# A nanobody against a bacterial GIY-YIG nuclease family protein, one substitution at a time

The target is a GIY-YIG nuclease family protein from Bacteria; the sequence shown may be one domain of it.

Target sequence: MTTLEKRFEQDMISIYTTAKKECGYNANRFLQMIGAKGGLATAKQLIGKPGGTDGFTTLWEHGRLDLSVEAYVLKPEYAELFTEDEKKMCRDRLLQFGYEIN

Starting nanobody, numbered sequentially along the chain: QVQLQESGGGLVQAGGSLRLSCAASGSTSDLYISGWYRQAPGKQRELLASIYREDRTYYADSVKDRFTISRDNAKNTVYLQINSLKPEDTAVYYCNSASRLSGGRQKIYWGQGTQVTVSS

Here is the predicted structure of the unmutated complex.
Amino acid sequence: MTTLEKRFEQDMISIYTTAKKECGYNANRFLQMIGAKGGLATAKQLIGKPGGTDGFTTLWEHGRLDLSVEAYVLKPEYAELFTEDEKKMCRDRLLQFGYEIN
Amino acid sequence: QVQLQESGGGLVQAGGSLRLSCAASGSTSDLYISGWYRQAPGKQRELLASIYREDRTYYADSVKDRFTISRDNAKNTVYLQINSLKPEDTAVYYCNSASRLSGGRQKIYWGQGTQVTVSS
């Protein structure tokens, strides 16, 4: 696992912890998937689901799409970890809800 | 400080149409996006359509050809036209609107919802 992939995985664990602490959202399956296949593979699997992750709607309802996997995929520091199609999918999904990447 | 009130729901036969309205009052100048959602019993709330202040729109694929979102800025009202209704469209329909907060966060205002029931 590269240094960048390890950092991305640490961020995936961090958004789990933060969503639990600040939104009361306990994404246990997300954490279990990270333990089984790592943060990067988990993120690629979840963003590929139609409509995104189950947690996406929950984060939206709390106004916390900043904690979404999709928002982290689009961070410039992680750009090389994802294909242009994967990034477009995340961007399109976030824009529908008014989330802006800056 | 923002209140949203939905109207226009009701009972309609399959194949029919309804126009849902979402009237906003209060401090509405900072609202930059509005959306229509629905929630059927036992399901999660799903986004149907959204509209930005500059009239850019988005639609869920499942309703793209049947639903139209529009805005009347003079009335601070957002509409959802729902055509060719099917029994599976039966749900409570909600509008929302959002203003921006720092760090990509949003302050979200929800209406109370309006029931749409489609009979076969």
């Amino acid at each position: 696992m590269t240094t960048l992939e390890k950092r991305f995985e640490q961020d995936m664990i961090s958004i789990y912890t933060t969503a639990k602490k600040e939104c009361g959202y306990n994404a246990n399956r997300f954490l279990q998937m990270i333990g089984a296949k790592g943060g990067l593979a988990t993120a690629k699997q979840l963003i590929g689901k139609p409509g995104g992750t189950d947690g996406f709607t929950t984060l939206w309802e709390h106004g916390r799409l900043d904690l979404s996997v999709e928002a982290y995929v689009l961070k410039p520091e992680y750009a090389e970890l994802f294909t242009e199609d994967e990034k477009k999918m995340c961007r399109d999904r976030l824009l529908q809800f008014g989330y802006e990447i800056n | 400080q923002v209140q949203l009130q939905e109207s226009g729901g009701g009972l309609v036969q399959a194949g029919g149409s309804l126009r849902l309205s979402c009237a906003a009052s209060g401090s509405t100048s900072d609202l930059y996006i509005s959306g229509w959602y629905r929630q059927a019993p036992g399901k999660q709330r799903e986004l149907l359509a959204s509209i930005y202040r500059e009239d850019r729109t988005y639609y869920a694929d499942s309703v793209k050809d049947r639903f139209t979102i529009s805005r009347d800025n003079a009335k601070n009202t957002v509409y959802l036209q729902i055509n060719s209704l099917k029994p599976e469209d039966t749900a409570v329909y909600y509008c929302n609107s959002a203003s921006r907060l720092s760090g990509g966060r949003q302050k979200i205002y929800w209406g109370q919802g309006t029931q749409v029931t489609v009979s076969s």

Every structure and every effect on binding described here comes from a structure prediction model and its scoring of the interface; nothing has been measured.

## Y58N with I108L

The first mutant changes two binder positions. Y58, in CDR2, packs on the target's L95 and Q96. I108, near the end of CDR3, packs on the target's W60 and G63. Y58N replaces a large aromatic ring with a small polar side chain, while I108L only moves a branch point within a greasy one.

Owing to Y58N and I108L, the complex strengthens in the prediction, and this mutant becomes the parent sequence. N58 keeps its packing on Q96 but gives up L95. L108 still covers W60 and G63 and adds E61, and the binder's framework residue Q44 now packs on the target's D54 and T57. Leucine probably suits the flat face of W60 well, but the two substitutions arrive together, so neither can claim the gain.

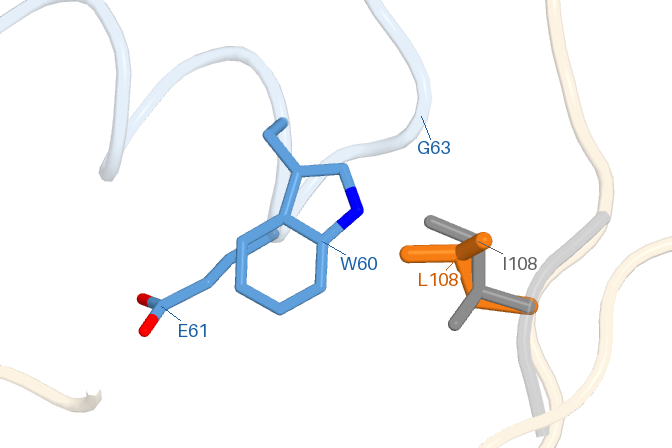
Close-up of I108L, with the old side chain in gray, the new one in orange and the target's W60, E61 and G63 in blue. These views use one predicted model apiece and draw its polar contacts as dashes; only those that persist from model to model count as bonds in the text.

## L108M

Position 108 changes again, now alone. In the parent sequence, L108 packs on the target's W60, E61 and G63. Methionine is also hydrophobic, but longer and more flexible.

Introduced into this binder, L108M is a neutral change for predicted binding, so the parent sequence keeps L108. M108 holds W60 and G63 but loses E61. Elsewhere, the binder's R45 forms a salt bridge with E61, the backbone of Y59 gains an H-bond to Q96, and Q44 lets go of T57. The likely reading is that one hydrophobic side chain does the job of another here, with small gains and losses cancelling out.

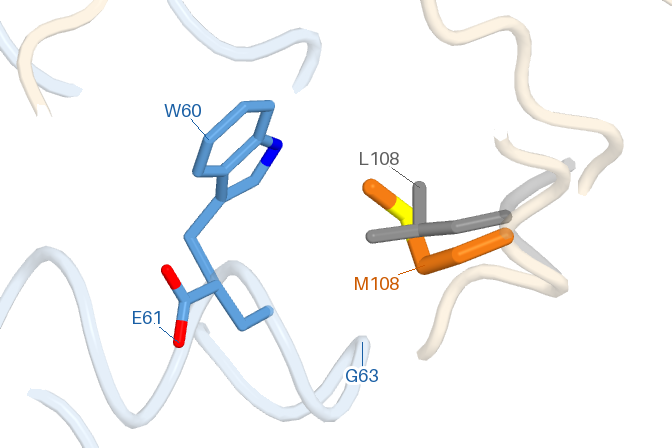
Close-up of L108M beside the target's W60, E61 and G63.

## Y32V with S50Y

This mutant alters two residues whose side chains H-bond to the target's backbone. Y32, in CDR1, bonds to the backbone of G98 and packs on that glycine. S50, at the start of CDR2, bonds to the backbone of Q96. Y32V removes the ring and its hydroxyl; S50Y puts a bulky ring where a small side chain sat.

In our computational screen, Y32V with S50Y is predicted to weaken binding severely, and the parent sequence stands. The model no longer places the binder with confidence, so there are no new contacts to interpret. Valine's side chain cannot form an H-bond, which may be part of the trouble, but the pair does not show which substitution matters more.

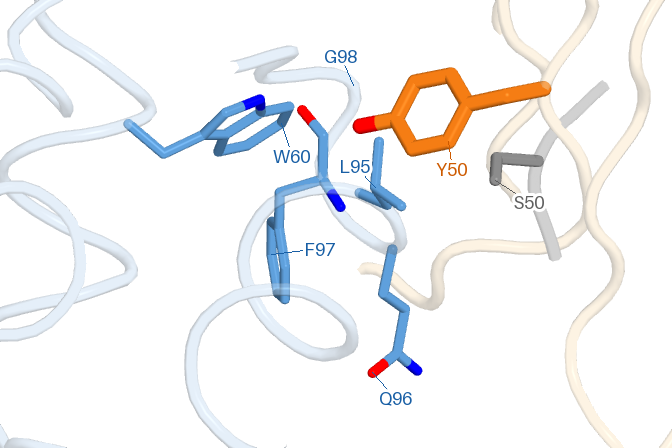
Close-up of S50Y, with the target's W60, L95, Q96, F97 and G98.

## Y52F

Y52, in CDR2, makes a side-chain H-bond to the backbone of the target's L95 and packs on G98. Y52F keeps the ring and removes only the hydroxyl, so that H-bond must go.

Predicted binding of the target by this binder after Y52F improves, and F52 enters the parent sequence. F52 packs on both F97 and G98 of the target. Its neighbors adjust: the side chain of Y32 now H-bonds to the backbone of F97 instead of G98, I33 packs on F97 rather than G98, and Y37 trades its packing on W60 for an H-bond to it. A plausible reason is that a purely hydrophobic ring suits the greasy surface of F97 better than one carrying a polar group. Because this substitution is made alone, the gain belongs to it.

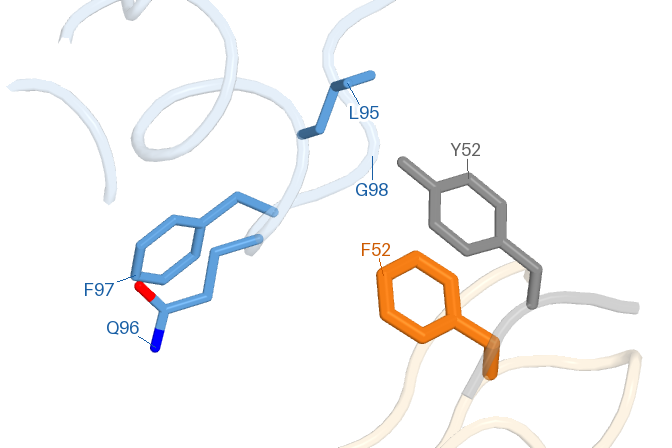
Close-up of Y52F against the target's L95, Q96, F97 and G98.

## L101I with L108P

Both substitutions fall in CDR3. L101 has no steady contact with the target. L108 now packs on the target's W60 and E61. L101I is a modest change of shape; L108P introduces the most rigid of the amino acids.

Owing to L101I and L108P, the predicted complex weakens drastically, and the parent sequence is retained. No reliable pose emerges, so the lost contacts cannot be traced one by one. Proline restricts the backbone, and may keep the loop from holding its shape against W60, though L101I has not been tested separately.

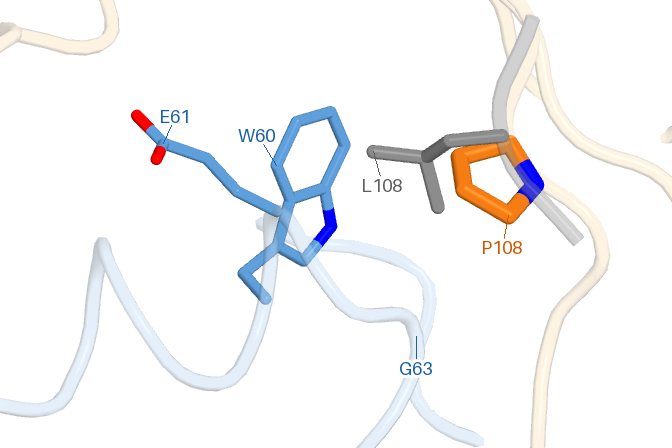
Close-up of L108P near the target's W60, E61 and G63.

## S29F

S29 lies in CDR1 and makes no steady contact with the target. S29F swaps a small polar side chain for a large hydrophobic one.

Introduced into this binder, S29F is a severe setback for predicted binding, and S29 remains in the parent sequence. F29 does not touch the target either. The one recorded loss is distant: the side chain of Q106, in CDR3, no longer H-bonds to the backbone of the target's L65. That seems too little to account for so large a drop, and the contacts offer no better explanation.

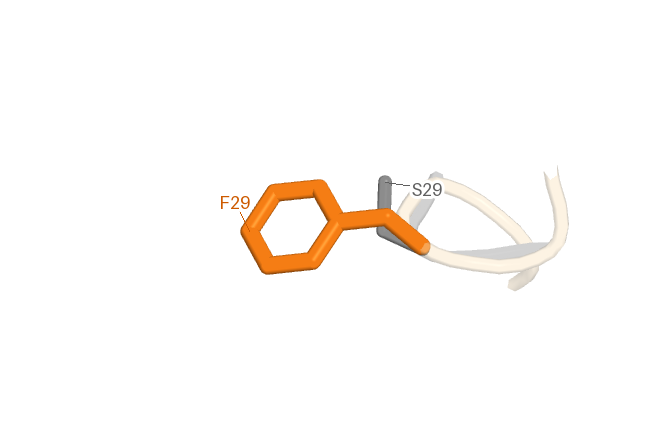
Close-up of S29F, with the old binder laid onto the new pose and no target residue near enough to be drawn.

## R105Y with L108Q

R105, in CDR3, sits in mixed electrical surroundings: it forms a salt bridge with the target's D66, yet it also packs on R64, which carries the same charge as itself. L108 packs on W60 and E61. R105Y removes the positive charge, and L108Q replaces a greasy side chain with a polar one.

In our computational screen, R105Y with L108Q is predicted to weaken binding severely, so neither is carried forward. The model finds no dependable pose. Tyrosine cannot replace the salt bridge to D66, which is a likely contributor, but L108Q may share the blame.

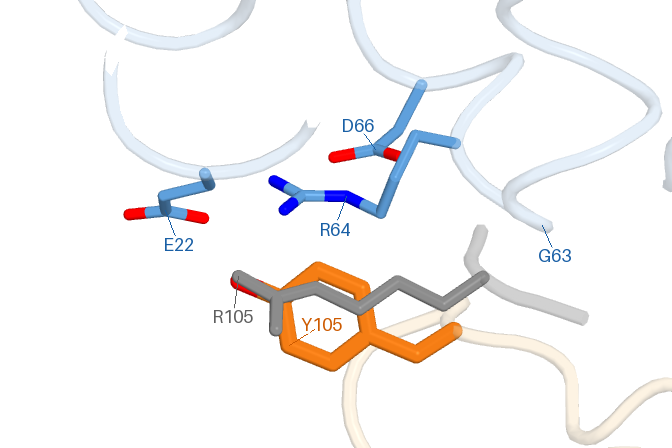
Close-up of R105Y, with the target's E22, G63, R64 and D66.

## R100G

The binder's R100, in CDR3, forms a salt bridge with the target's E100 and packs on it, while its side chain also H-bonds to the backbone of G98. R100G removes the whole side chain, and is the only change in this mutant.

Predicted binding of the target by this binder after R100G deteriorates sharply, and the parent sequence keeps its arginine. The pose is no longer one the model trusts. Glycine can supply neither the charge nor the reach, so the loss of the partner for E100 is the probable cause.

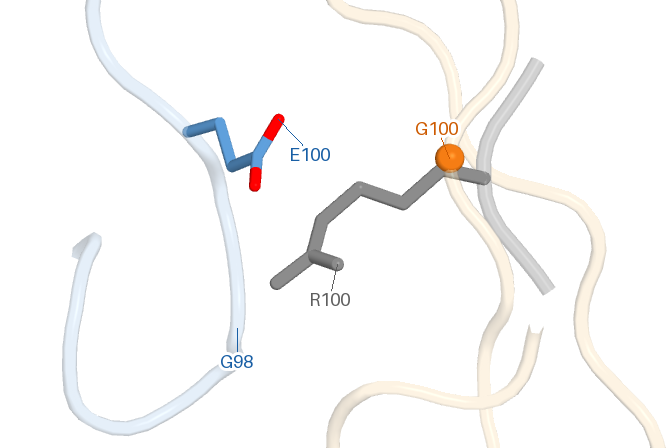
Close-up of R100G beside the target's G98 and E100.

## Y32H with F52W

Two aromatic residues change together. Y32 H-bonds through its side chain to the backbone of the target's F97 and packs on G98; F52 packs on F97 and G98. Y32H gives a smaller, more polar ring, and F52W a larger one.

Owing to Y32H and F52W, the predicted complex weakens greatly, and the parent sequence is unchanged. H32 H-bonds to the backbone of G98 and packs on that residue. W52 packs on L95 and G98 and H-bonds to the backbone of L95, but abandons F97. I33 gains G98, and Y37 packs on W60 and F97. In exchange, A98 loses its packing on W60, R100 its H-bond to the backbone of G98, and G104 its backbone H-bond with D66. The larger tryptophan may unsettle the fit around F97, but the pair cannot be separated.

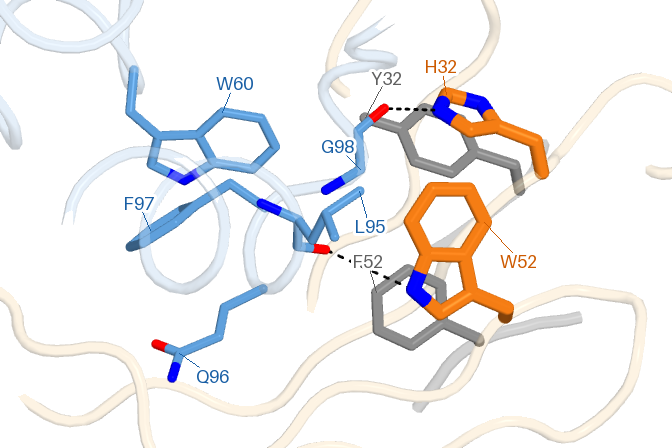
Close-up of F52W and Y32H, with the target's W60, L95, Q96, F97 and G98.

## Q106A with L108M

Q106, in CDR3, packs on the target's W60 and G63, shares a backbone-to-backbone H-bond with G63, and uses its side chain to H-bond to the backbone of L65. L108 packs on W60 and E61. Q106A trims the first side chain to a methyl group; L108M returns in this new setting.

Introduced into this binder, Q106A with L108M is an improvement for predicted binding, and both join the parent sequence. A106 keeps only the backbone H-bond with G63. M108 spreads over W60, E61, H62 and G63, I33 gains packing on W60, and W110 packs on E61, while G104 loses its backbone H-bond with D66. A smaller residue at 106 may leave room for its neighbors to settle. L108M alone was neutral in an earlier parent, which hints that Q106A matters, without proving it.

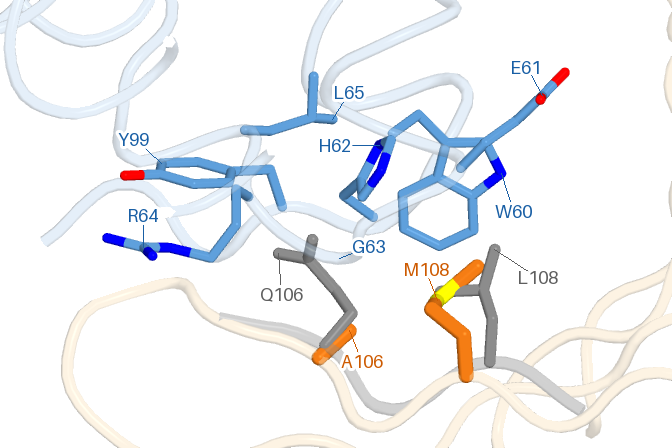
Close-up of Q106A and L108M, with the target's W60, E61, H62, G63, R64, L65 and Y99.

## I33L with R100T

I33, in CDR1, packs on the target's W60 and F97. R100 keeps its salt bridge with E100 and its side-chain H-bond to the backbone of G98. I33L is a subtle reshaping; R100T exchanges a long charged side chain for a short neutral one.

In our computational screen, I33L with R100T is predicted to weaken binding severely, and both original residues stay. No credible pose results. Threonine lacks the charge to pair with E100, and since R100G alone is just as damaging in its class of outcome, this mutant says little about I33L.

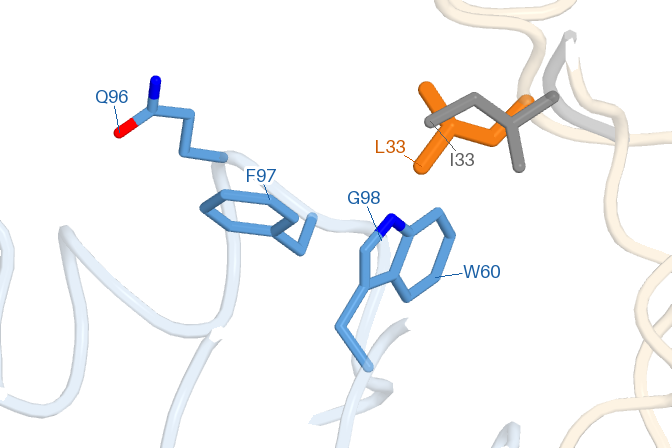
Close-up of I33L, with the target's W60, Q96, F97 and G98.

## A106R

A106 now touches the target only through its backbone H-bond with G63. A106R, made alone, adds a long, positively charged side chain at that point.

Predicted binding of the target by this binder after A106R deteriorates sharply, and alanine stays. R106 actually gains contacts: it keeps the backbone H-bond, packs on G63 and Y99, and H-bonds through its side chain to the backbone of G98. But the whole pose shifts. I33 loses W60 and F97, the H-bond of Y32 moves from the backbone of F97 to that of G98, Y37 packs on W60, and S50 regains an H-bond to the backbone of Q96. Arginine is probably too large for this spot, gaining its own contacts at its neighbors' expense.

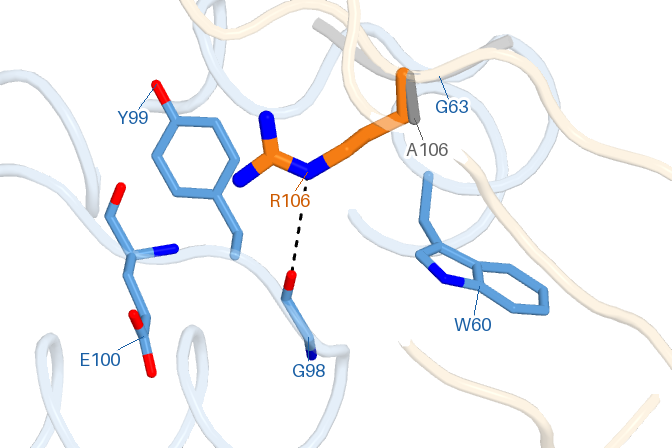
Close-up of A106R, with the target's W60, G63, G98, Y99 and E100.

## A98D with R105Q

A98, at the base of CDR3, packs on the target's W60. R105 again forms its salt bridge with D66 while lying against R64. A98D brings a negative charge to an aromatic surface, and R105Q keeps polarity but drops the charge.

Owing to A98D and R105Q, the predicted complex weakens drastically, and the parent sequence holds. The model cannot settle the binder in place. Like tyrosine before it, glutamine cannot form the salt bridge with D66, though A98D could be equally responsible.

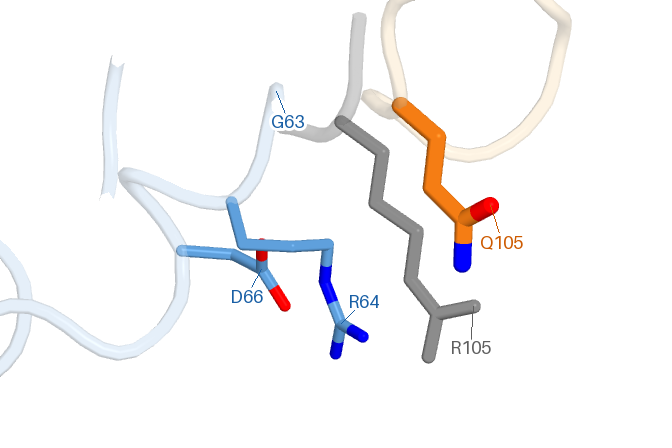
Close-up of R105Q, with the mutant laid onto the earlier design's pose and the target's G63, R64 and D66 drawn.

## R100L with G104S

R100 holds E100 and the backbone of G98 as before. G104, also in CDR3, lies close to the target's G63, L65, D66 and Y99 with only slight contact. R100L keeps some length without charge; G104S adds a small polar side chain.

Introduced into this binder, R100L with G104S is a severe setback for predicted binding, and neither is kept. Once more there is no pose to rely on. Leucine's bulk cannot stand in for a positive charge facing E100, which fits the result, while the part played by G104S stays unknown.

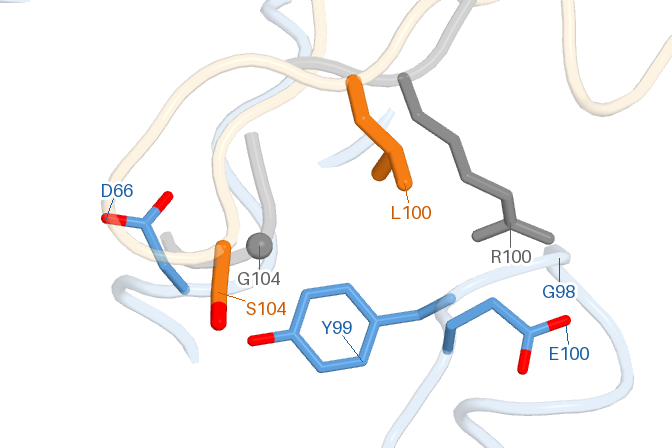
Close-up of R100L and G104S, with the target's D66, G98, Y99 and E100.

## I33T with R100D

I33 packs on W60 and F97, and R100 pairs with E100. I33T makes the first side chain more polar; R100D reverses the charge of the second.

In our computational screen, I33T with R100D is predicted to weaken binding severely, leaving the parent sequence as it was. The modelled pose is not trustworthy. An aspartate here would tend to repel the target's E100 rather than attract it, a likely reason, and one that again hides any effect of I33T.

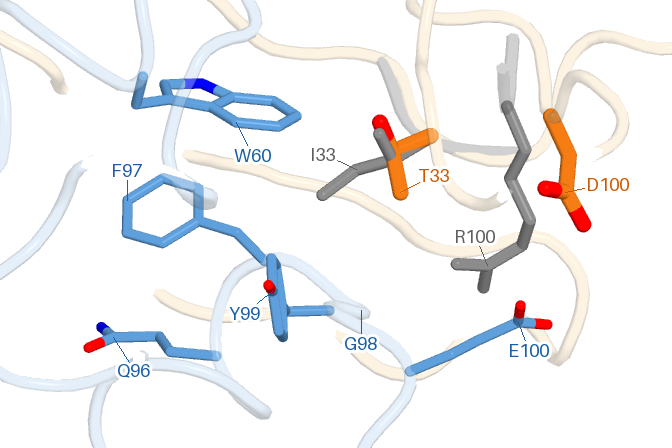
Close-up of I33T and R100D, with the mutant laid onto the earlier design's pose and the target's W60, Q96, F97, G98, Y99 and E100 drawn.

## N58Y with G104T

N58 makes only marginal contact with Q96, and G104 skirts G63, L65, D66 and Y99. N58Y restores the starting residue in CDR2; G104T places a branched side chain in CDR3.

Predicted binding of the target by this binder after N58Y with G104T deteriorates sharply, and the parent sequence remains in place. Y58 only grazes L95. T104 packs on Y99, but A98 loses its packing on W60. The added bulk at 104 may disturb the loop, although N58Y cannot be cleared.

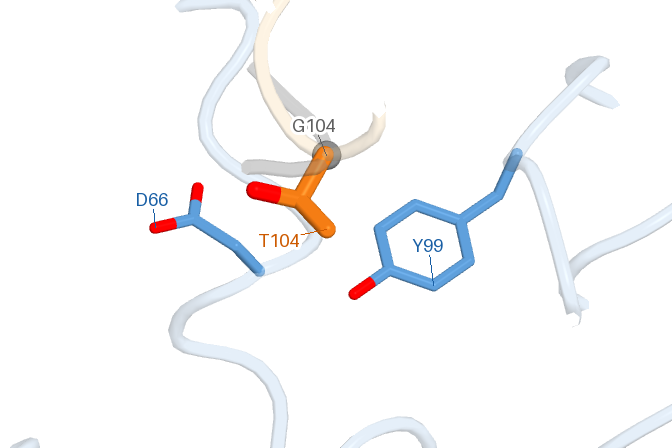
Close-up of G104T, with the target's D66 and Y99.

## The final design

The best design overall is the mutant that gained Q106A with L108M on top of Y58N and Y52F. It is predicted to bind far better than the starting nanobody, in a pose the model holds with confidence.

Final nanobody: QVQLQESGGGLVQAGGSLRLSCAASGSTSDLYISGWYRQAPGKQRELLASIFREDRTNYADSVKDRFTISRDNAKNTVYLQINSLKPEDTAVYYCNSASRLSGGRAKMYWGQGTQVTVSS

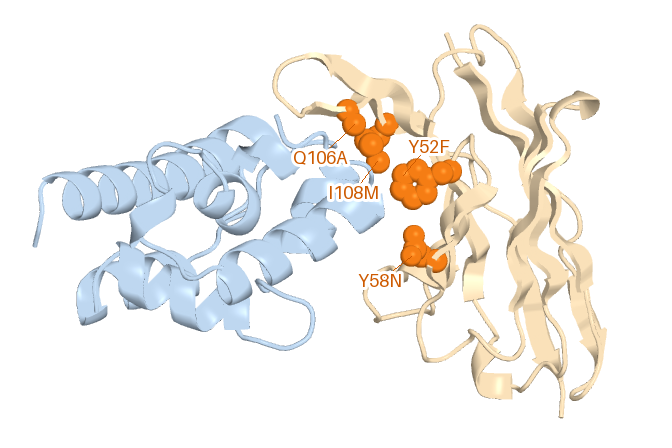
The whole final complex, with the target in pale blue, the binder in pale orange, and the side chains that differ from the start as orange spheres.

## What this target wants from a binder

The predictions favor a binder that covers two neighboring patches of the target: W60 to D66, and Q96 to E100.

The clearest demand is a positive charge facing the target's E100. Arginine at binder position 100 meets it, and glycine alone is enough to undo the predicted binding; threonine, leucine and aspartate fare no better, though each came with a partner. Arginine at 105, paired with D66, looks similarly valuable, but tyrosine and glutamine were tried there only alongside other changes.

The aromatic and greasy surface of W60 and F97 favors hydrophobic partners. Phenylalanine at 52 is better than tyrosine on its own evidence, while tryptophan failed only in company with Y32H. At 108, leucine and methionine both serve; proline and glutamine belong to failed pairs. Y32, I33 and A98 make fitting contacts in the final model, but no substitution there was tested alone.

Space matters in CDR3. Position 106 favors a small residue that leaves its backbone H-bond with G63 intact, and arginine there is best avoided. Glycine at 104 is the cautious choice, since serine and threonine both appeared in failed pairs. Asparagine at 58 accompanied a gain, and its reversal accompanied a loss, but never in isolation. Finally, phenylalanine at 29 is to be avoided even though the contacts do not say why: a residue that does not touch the target can still matter to the prediction.